The starting design was an antibody Fv modelled against a bacterial VOC family protein, with its heavy chain (HC) on a helix and its light chain (LC) reaching the neighboring strands and loop.

Target: MVTIGINAGPIFKFNEAISLMIPCKDQTEIDYYWEALTSDGGQESVCGWLKDKYGLSWQVCPENWAELNKRPGAFKKMMGMKKIIIADF

Starting design: VH: QVQLKESGPGLVAPSQSLSITCTVSGFELSSHLFHWVRQPPGKGLEWLGIILKGGATNYDSALMSRLSISKDNSKSQVFLKMNSLQSTDTAMYYCASSSISGNRITVYWGQGTLVTVSA VL: DVLMTQTPLSLPVSLGDQASISCRSSQIYSDLILMSDLEWYLQKPGQSPKLLIYKASTRQSGVPDRFSGSGSGTDFTLKISGVEAEDLGVYYCFQHSIISNTFGGGTQLEIK

Co-folded model of the target and the binder:
Amino acid sequence: MVTIGINAGPIFKFNEAISLMIPCKDQTEIDYYWEALTSDGGQESVCGWLKDKYGLSWQVCPENWAELNKRPGAFKKMMGMKKIIIADF
Amino acid sequence: QVQLKESGPGLVAPSQSLSITCTVSGFELSSHLFHWVRQPPGKGLEWLGIILKGGATNYDSALMSRLSISKDNSKSQVFLKMNSLQSTDTAMYYCASSSISGNRITVYWGQGTLVTVSA
Amino acid sequence: DVLMTQTPLSLPVSLGDQASISCRSSQIYSDLILMSDLEWYLQKPGQSPKLLIYKASTRQSGVPDRFSGSGSGTDFTLKISGVEAEDLGVYYCFQHSIISNTFGGGTQLEIK
Repeated sequence: MVTIGINAGPIFKFNEAISLMIPCKDQTEIDYYWEALTSDGGQESVCGWLKDKYGLSWQVCPENWAELNKRPGAFKKMMGMKKIIIADF
Repeated sequence: QVQLKESGPGLVAPSQSLSITCTVSGFELSSHLFHWVRQPPGKGLEWLGIILKGGATNYDSALMSRLSISKDNSKSQVFLKMNSLQSTDTAMYYCASSSISGNRITVYWGQGTLVTVSA
Repeated sequence: DVLMTQTPLSLPVSLGDQASISCRSSQIYSDLILMSDLEWYLQKPGQSPKLLIYKASTRQSGVPDRFSGSGSGTDFTLKISGVEAEDLGVYYCFQHSIISNTFGGGTQLEIK
């Protein structure tokens, strides 16, 4: 698959309908990608979402989310987070 | 005026741990990210890991189980720790900083410190 | 993992020659998605590496215009027009992105 990027200026913008997902094995990886993508013009969002400096949306999430989501109140806890903190589940 | 200077143990026995300190002057640690890089004698550069401005870290996948990078902003120091040393870990060890401001990139390298792993 | 294959390993030149050094990545890079940067460094004997080129083609401040970088995707080239004695040493390409950080194996530029 070949991806071709086009710099079209303000005519086209990214939105949250398209995002890239990064499944992380532990908190170290979550912290790294979160900082790497939000630095230098990116924006934090909720539930592990962020926008990078180009406006592209990302989801930085635990690879074991399916397991974490079985715990009582897990989804509500995640809705209260920006960067996901595994230990808070 | 900017200086990065690595300070390490010189000679280390196999199976022991390596600790290297990169002492920084001329700028605040929180404004730069840092790489650790090594170079075995007569060989090329090998990337070891990175610590971002906020302290998040990432490592070479083959070495990550033995590496730890940290920093102390108040002391202007960046640290590398490597466990379970082998003779193949003999190398010159460098810290390098990077920052982007506007259209310009700023990159500084320390002079390196030689670590020899020998019985 | 990403591999950076650098050729040639050794490049003998005469002063005044043009030199060309190649760096090939095992994976395609996209500046817009992976925030990839391809850098070129020169390491002179007994010295730390110095940055020459970043973003594949942008010269660092203070680097002579006889150095030029080009390429995208998987294939990158550093050219030196009119090699001078101060240009001798080992050249490394370095790729870094949010997912990987890798040096090429190095190219020694030396006098014939």

Numbering runs sequentially along each chain; residues without HC or LC belong to the target. In CDR-H2, HC Leu52 lay against Tyr32, Glu35 and Ala36, while HC Lys53, Gly54 and Ala56 made backbone hydrogen bonds to Glu35. In CDR-L1, LC Leu32 touched Tyr54, and LC Met35 touched Asp52 and Tyr54. LC Ile98, in CDR-L3, rested on Leu37 and Trp58. All structures and binding changes here are computational predictions, not observations.

HC N58F, in CDR-H2, was predicted to be strongly deleterious. HC Asn58 had rested against Tyr32, but the phenylalanine variant gave no reliable pose. A rigid ring may be too bulky here, though no contacts could confirm that.

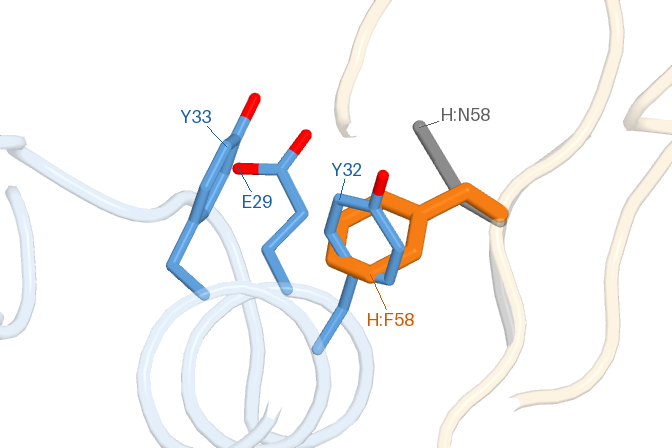
HC N58F laid onto the earlier pose near target Glu29, Tyr32 and Tyr33, with the old side chain gray, the new one orange and the target blue. Each close-up shows one of several predicted models, with close polar atoms joined by dashes; the text goes by what most predictions agree on, which may be fewer bonds.

HC G54K and HC N58K together were predicted to bind more tightly, and this variant became the working design. HC Lys54 kept the backbone hydrogen bond to Glu35 and added packing against it. HC Lys58 stayed on Tyr32 and gained a hydrogen bond to Tyr33. Long, positive side chains plausibly suit this acidic helix, but neither substitution could be credited alone.

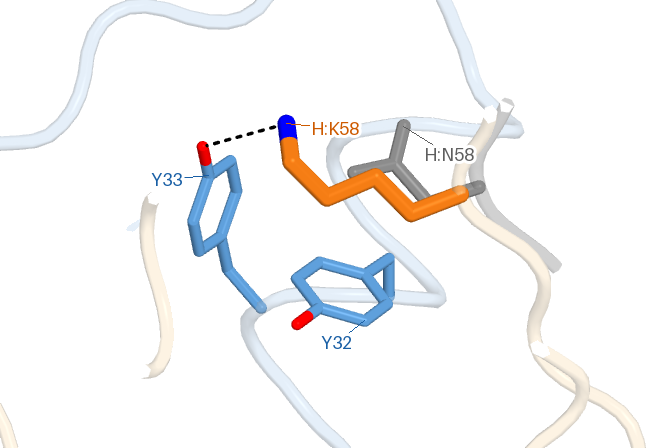
HC N58K beside target Tyr32 and Tyr33.

LC M35K was computed to be favorable and was carried forward. Methionine had only packed against Asp52 in the working design; lysine formed a salt bridge with it and also lay against Tyr54. Adding a complementary charge at similar length probably helped. Elsewhere, LC Ile33 reached Leu20, and HC Lys58 lost its bond to Tyr33.

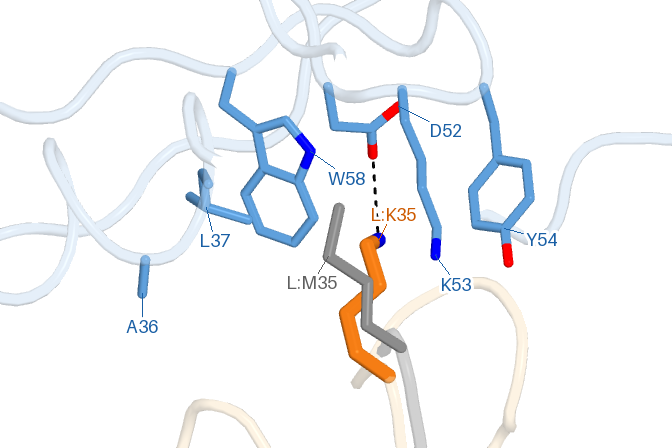
LC M35K with target Asp52, Tyr54 and their neighbors.

With HC L52R and LC L32M, the variant was predicted to bind more weakly and was set aside. HC Arg52 kept leucine's helix contacts and added a hydrogen bond to Tyr32, while LC Met32 extended beyond Tyr54 to Asn7 and Phe14. However, LC Ile98 lost a backbone hydrogen bond to Tyr32, and LC Ile33 left Thr3 and Trp58. Those losses may have outweighed the gains, with either substitution responsible.

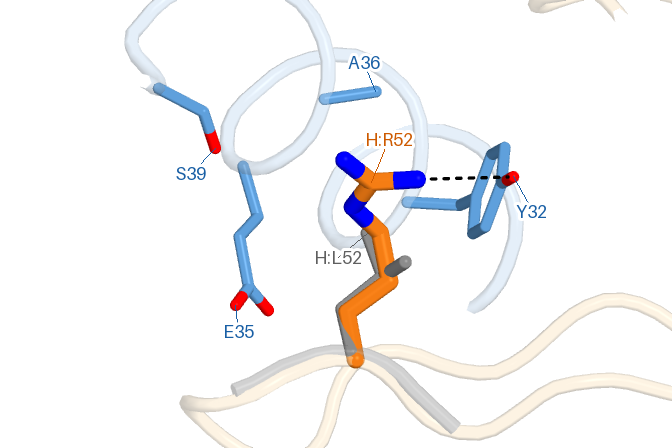
HC L52R near target Tyr32, Glu35, Ala36 and Ser39.

HC A56G was predicted to be neutral, so alanine stayed. Losing the methyl group removed packing on the target's Asp31, Tyr32 and Glu35, but the backbone bond to Glu35 survived. New hydrogen bonds from HC Gly55 to Glu35 and HC Lys58 to Tyr33 may have compensated.

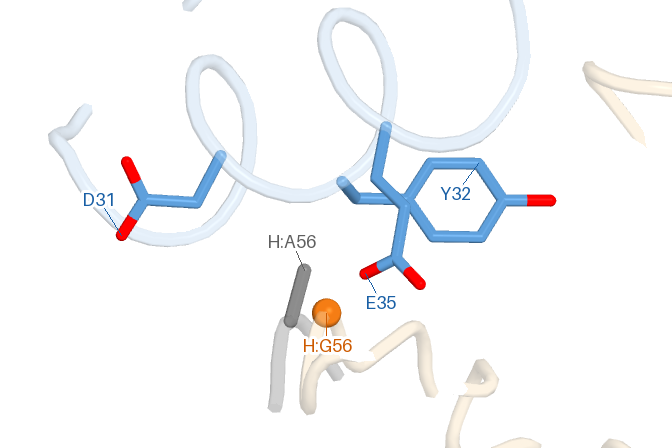
HC A56G beside target Asp31, Tyr32 and Glu35.

By the model, HC K58L was about as likely to bind as the working design, which kept lysine. Leucine packed on Tyr32 as lysine had, suggesting that a positive charge was dispensable here. Among other changes, LC Asp31 met Tyr54 and LC Ile99 met Tyr33, while LC Ile33 left Thr3 and Trp58.

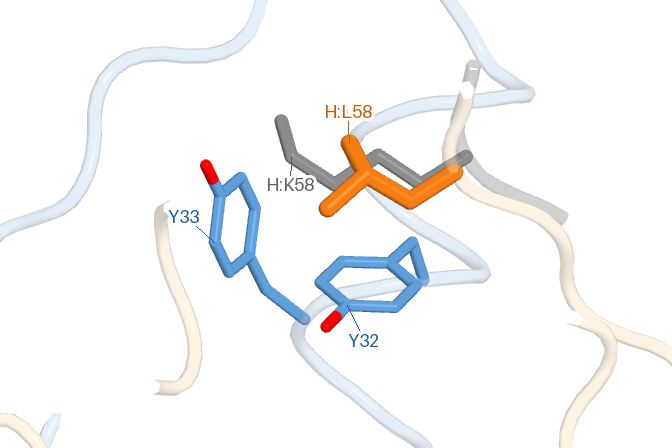
HC K58L near target Tyr32 and Tyr33.

HC L52D was predicted to destabilize the complex severely. Leucine had covered Tyr32, Glu35 and Ala36; with aspartate, the model could not place the antibody confidently. Replacing a nonpolar surface with a short, negative side chain beside Glu35 was the likely problem.

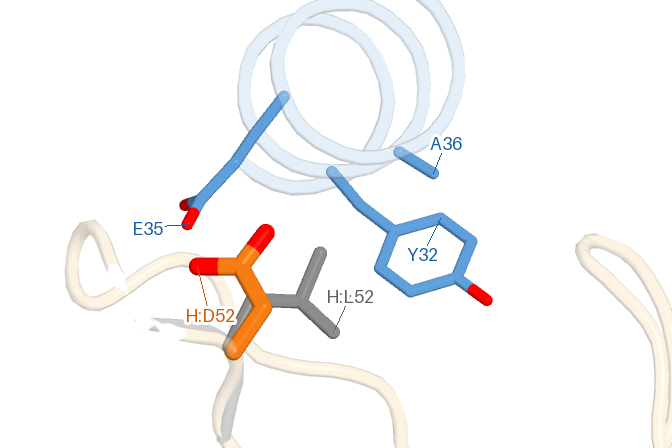
HC L52D overlaid on the earlier pose, with target Tyr32, Glu35 and Ala36.

For LC L32P, predicted binding was essentially unchanged, and leucine was retained. Proline still touched Tyr54, but the pose shifted. LC Ile33 traded Thr3 and Leu20 for Leu37, Lys53 and Tyr54, and LC Lys35 stopped packing on Asp52. CDR-L1 apparently had another, comparable way to sit.

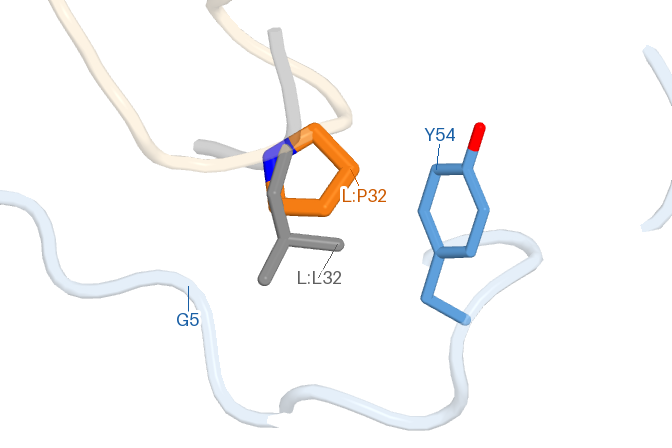
LC L32P with target Gly5 and Tyr54.

HC K58D was computed to be unfavorable. Aspartate still contacted Tyr32, but LC Ile98 lost its backbone bond to that residue, and LC Ile33 left Trp58. Since uncharged leucine had been tolerated, introducing a negative charge by an acidic helix probably mattered more than removing the positive one.

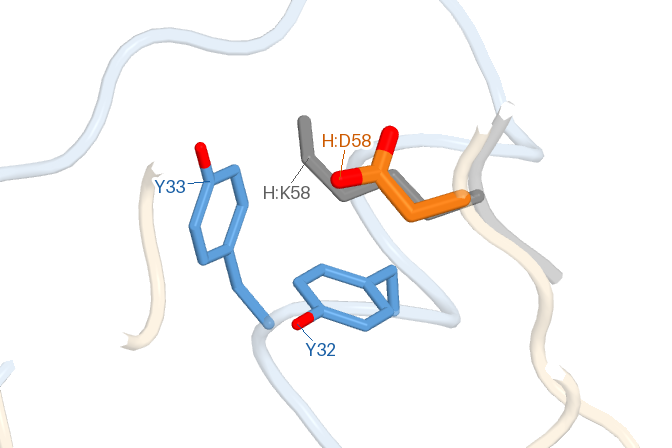
HC K58D beside target Tyr32 and Tyr33.

Combining HC I50W with LC I98V made binding less likely, by the model. In CDR-H2, HC Ile50 had only grazed Tyr32, whereas tryptophan packed on it and formed a hydrogen bond. LC Val98 kept the backbone bond to Tyr32 but touched Ala36 instead of Leu37 and Trp58, and LC Ile33 also left Trp58. Lost hydrophobic contact was a plausible cost, although the substitutions were not separated.

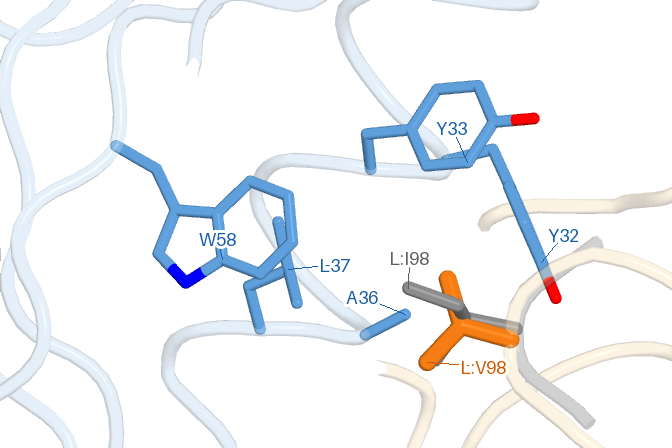
LC I98V among target Tyr32, Tyr33, Ala36, Leu37 and Trp58.

The HC K58V variant was predicted to bind much more weakly. Valine packed on Tyr32 just as lysine had, so the contacts did not explain the drop. Its branching next to the backbone may fit less well than the more flexible lysine or leucine.

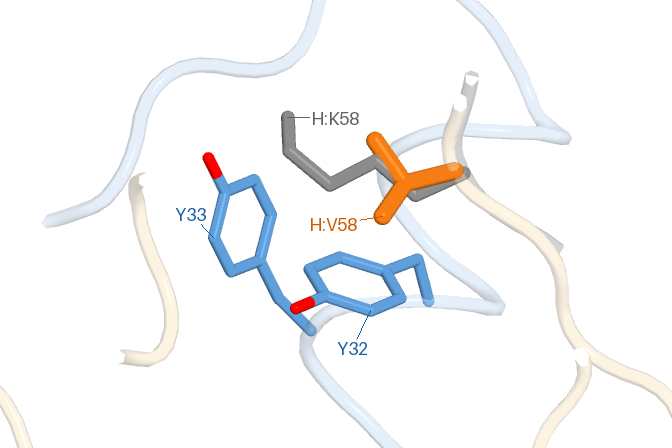
HC K58V near target Tyr32 and Tyr33.

HC I105K, in CDR-H3, was predicted to be beneficial and joined the working design. Neither isoleucine nor lysine made a lasting contact with the target. LC Asp31 gained packing on Tyr54, while LC Ile33 left Thr3. The effect was presumably indirect, perhaps through loop arrangement or overall charge, and the contacts did not settle it.

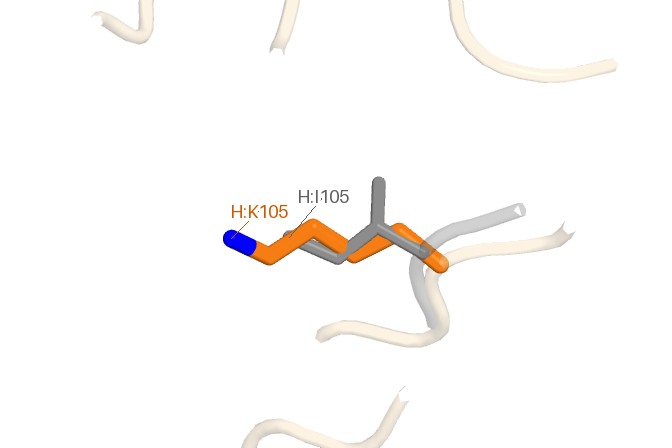
HC I105K, with no target residue close enough to be drawn.

HC K54N was computed to be highly unfavorable. Asparagine still packed on Glu35 and hydrogen-bonded to it, but the backbone bond at this position was gone. So were those from HC Lys53 and HC Ala56, along with a salt bridge between HC Lys53 and Asp40. Both glycine and lysine had supported the backbone bonds, so asparagine may have rearranged the loop.

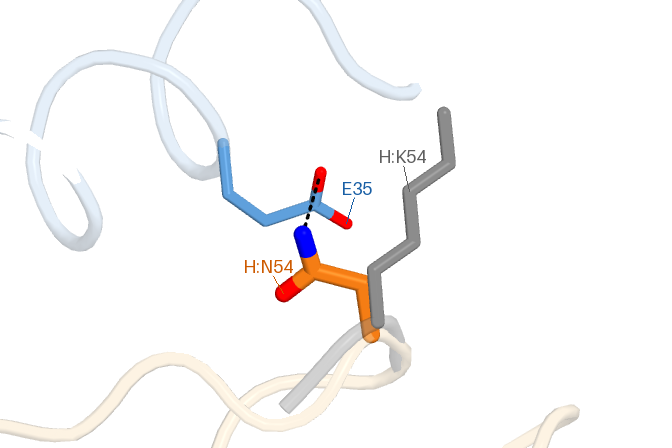
HC K54N next to target Glu35.

LC K35T was predicted to destabilize the complex. Lysine's salt bridge to Asp52 and packing on Tyr54 gave way to a marginal contact with Lys53. LC Asp31 also lost its hydrogen bond and packing with Tyr54, and LC Ile33 left Leu20. Threonine seemed to lack both the reach and the charge to hold CDR-L1 in place.

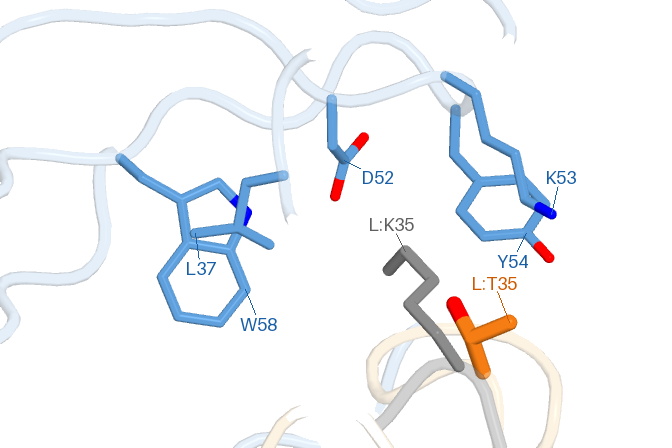
LC K35T near target Asp52, Lys53 and Tyr54.

The model made HC L52P far less likely to bind. Proline kept contact with Tyr32 and Glu35 but missed Ala36, which leucine had reached. That modest loss hardly accounted for so large a change, and proline's backbone constraint may also have strained CDR-H2.

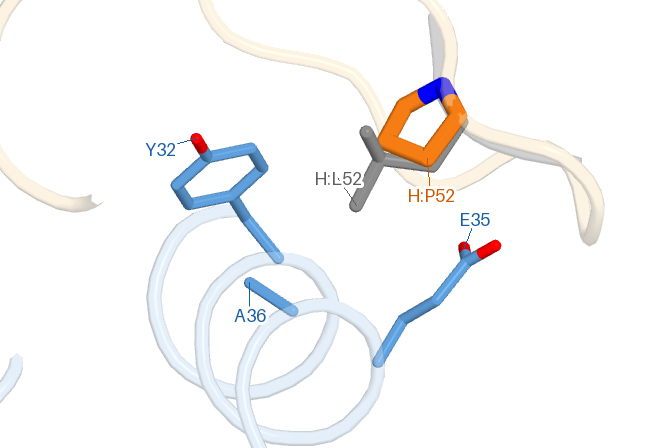
HC L52P with target Tyr32, Glu35 and Ala36.

HC G55R paired with LC D31G was predicted to be severely deleterious. In CDR-H2, arginine only brushed Glu35, as glycine had. LC Gly31 gave up aspartate's hydrogen bond and packing with Tyr54 and scarcely touched Gly5. The salt bridges from HC Lys53 to Asp40 and LC Lys35 to Asp52 also disappeared. Both chains seemed to loosen, but the cause could not be assigned to one substitution.

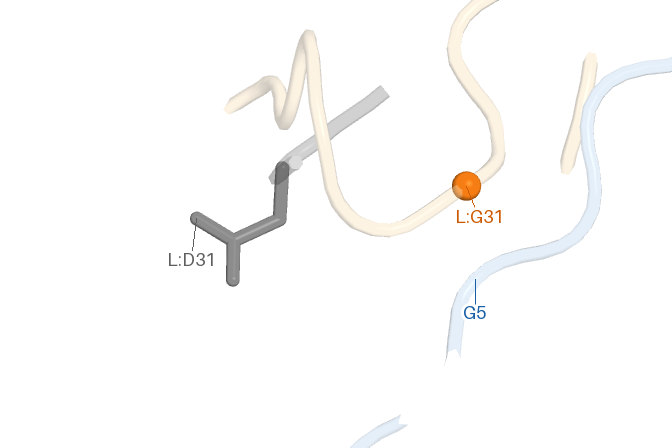
LC D31G near target Gly5, with the old binder laid onto the new pose.

LC K35Q was predicted to weaken binding. Glutamine was long enough to keep packing on Tyr54, but it lost Asp52 and the salt bridge. LC Asp31 stopped packing on Tyr54, and LC Ile33 left Leu20. Taken with methionine and threonine, this suggested that length alone was insufficient and the positive charge mattered.

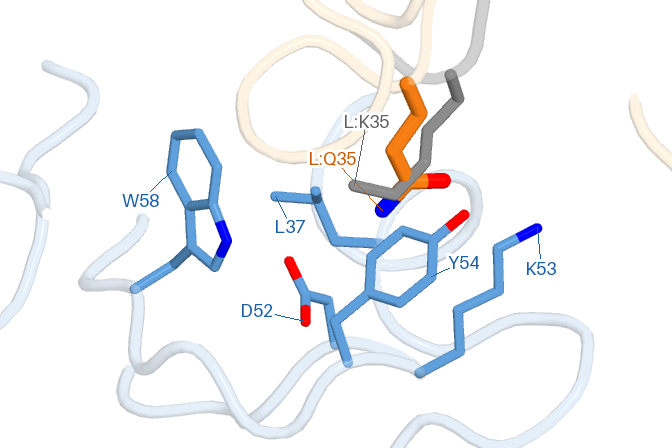
LC K35Q beside target Asp52, Tyr54 and nearby residues.

Together, HC I50L and LC D31Y were computed to be unfavorable. HC Leu50 made fuller contact with Tyr32 than isoleucine had, but LC Tyr31 lay on Leu56, giving up aspartate's hold on Tyr54. The HC Lys53 salt bridge to Asp40 was lost, as was packing by LC Ile33 on Leu20 and LC Lys35 on Asp52. The new contacts apparently did not repay these losses, though neither substitution was tested alone.

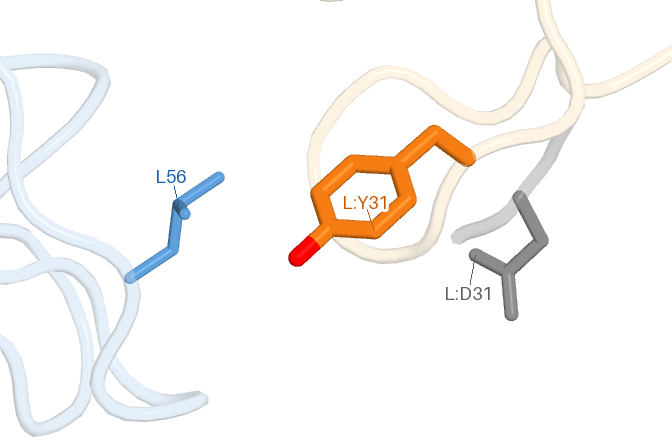
LC D31Y near target Leu56, with the old binder overlaid on the new pose.

The best design carried HC G54K, HC N58K, HC I105K and LC M35K. It had a confidently modelled interface and was predicted to bind much more tightly than the starting design.

Final design: VH: QVQLKESGPGLVAPSQSLSITCTVSGFELSSHLFHWVRQPPGKGLEWLGIILKKGATKYDSALMSRLSISKDNSKSQVFLKMNSLQSTDTAMYYCASSSISGNRKTVYWGQGTLVTVSA VL: DVLMTQTPLSLPVSLGDQASISCRSSQIYSDLILKSDLEWYLQKPGQSPKLLIYKASTRQSGVPDRFSGSGSGTDFTLKISGVEAEDLGVYYCFQHSIISNTFGGGTQLEIK

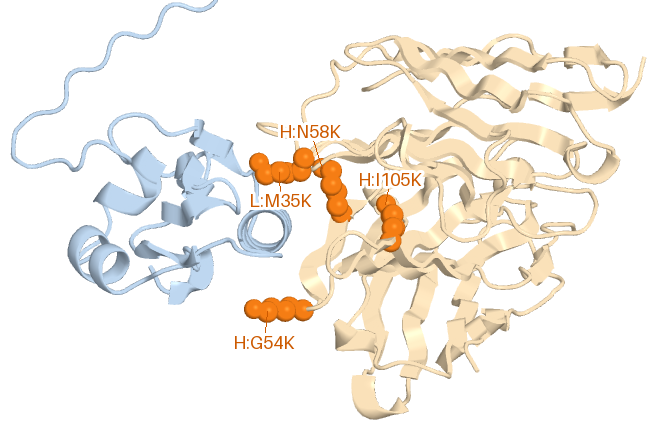
The whole final complex, with the target pale blue, the binder pale orange and side chains that differ from the start as orange spheres.

On the target's helix, the predictions favored nonpolar leucine at HC position 52, covering Tyr32, Glu35 and Ala36, and a CDR-H2 backbone able to hydrogen-bond to Glu35 from HC positions 53, 54 and 56. HC Lys53 paired with Asp40, and lysine was clearly preferred to asparagine at HC position 54. Against Tyr32, HC position 58 accepted lysine or leucine. HC Ala56 could shrink to glycine and LC Leu32 could become proline with little predicted change.

Around the strands and loop, the predictions favored a long, positive side chain at LC position 35 to meet Asp52. They also supported keeping LC Asp31 on Tyr54 and LC Ile98 on Leu37 and Trp58, although that evidence came only from paired substitutions. Lysine at HC position 105 was favored without direct contact. The choices to avoid, by the model, were aspartate or proline at HC position 52; phenylalanine, valine or aspartate at HC position 58; uncharged residues at LC position 35; and changes that added local contact while breaking the hydrogen bonds and salt bridges around it.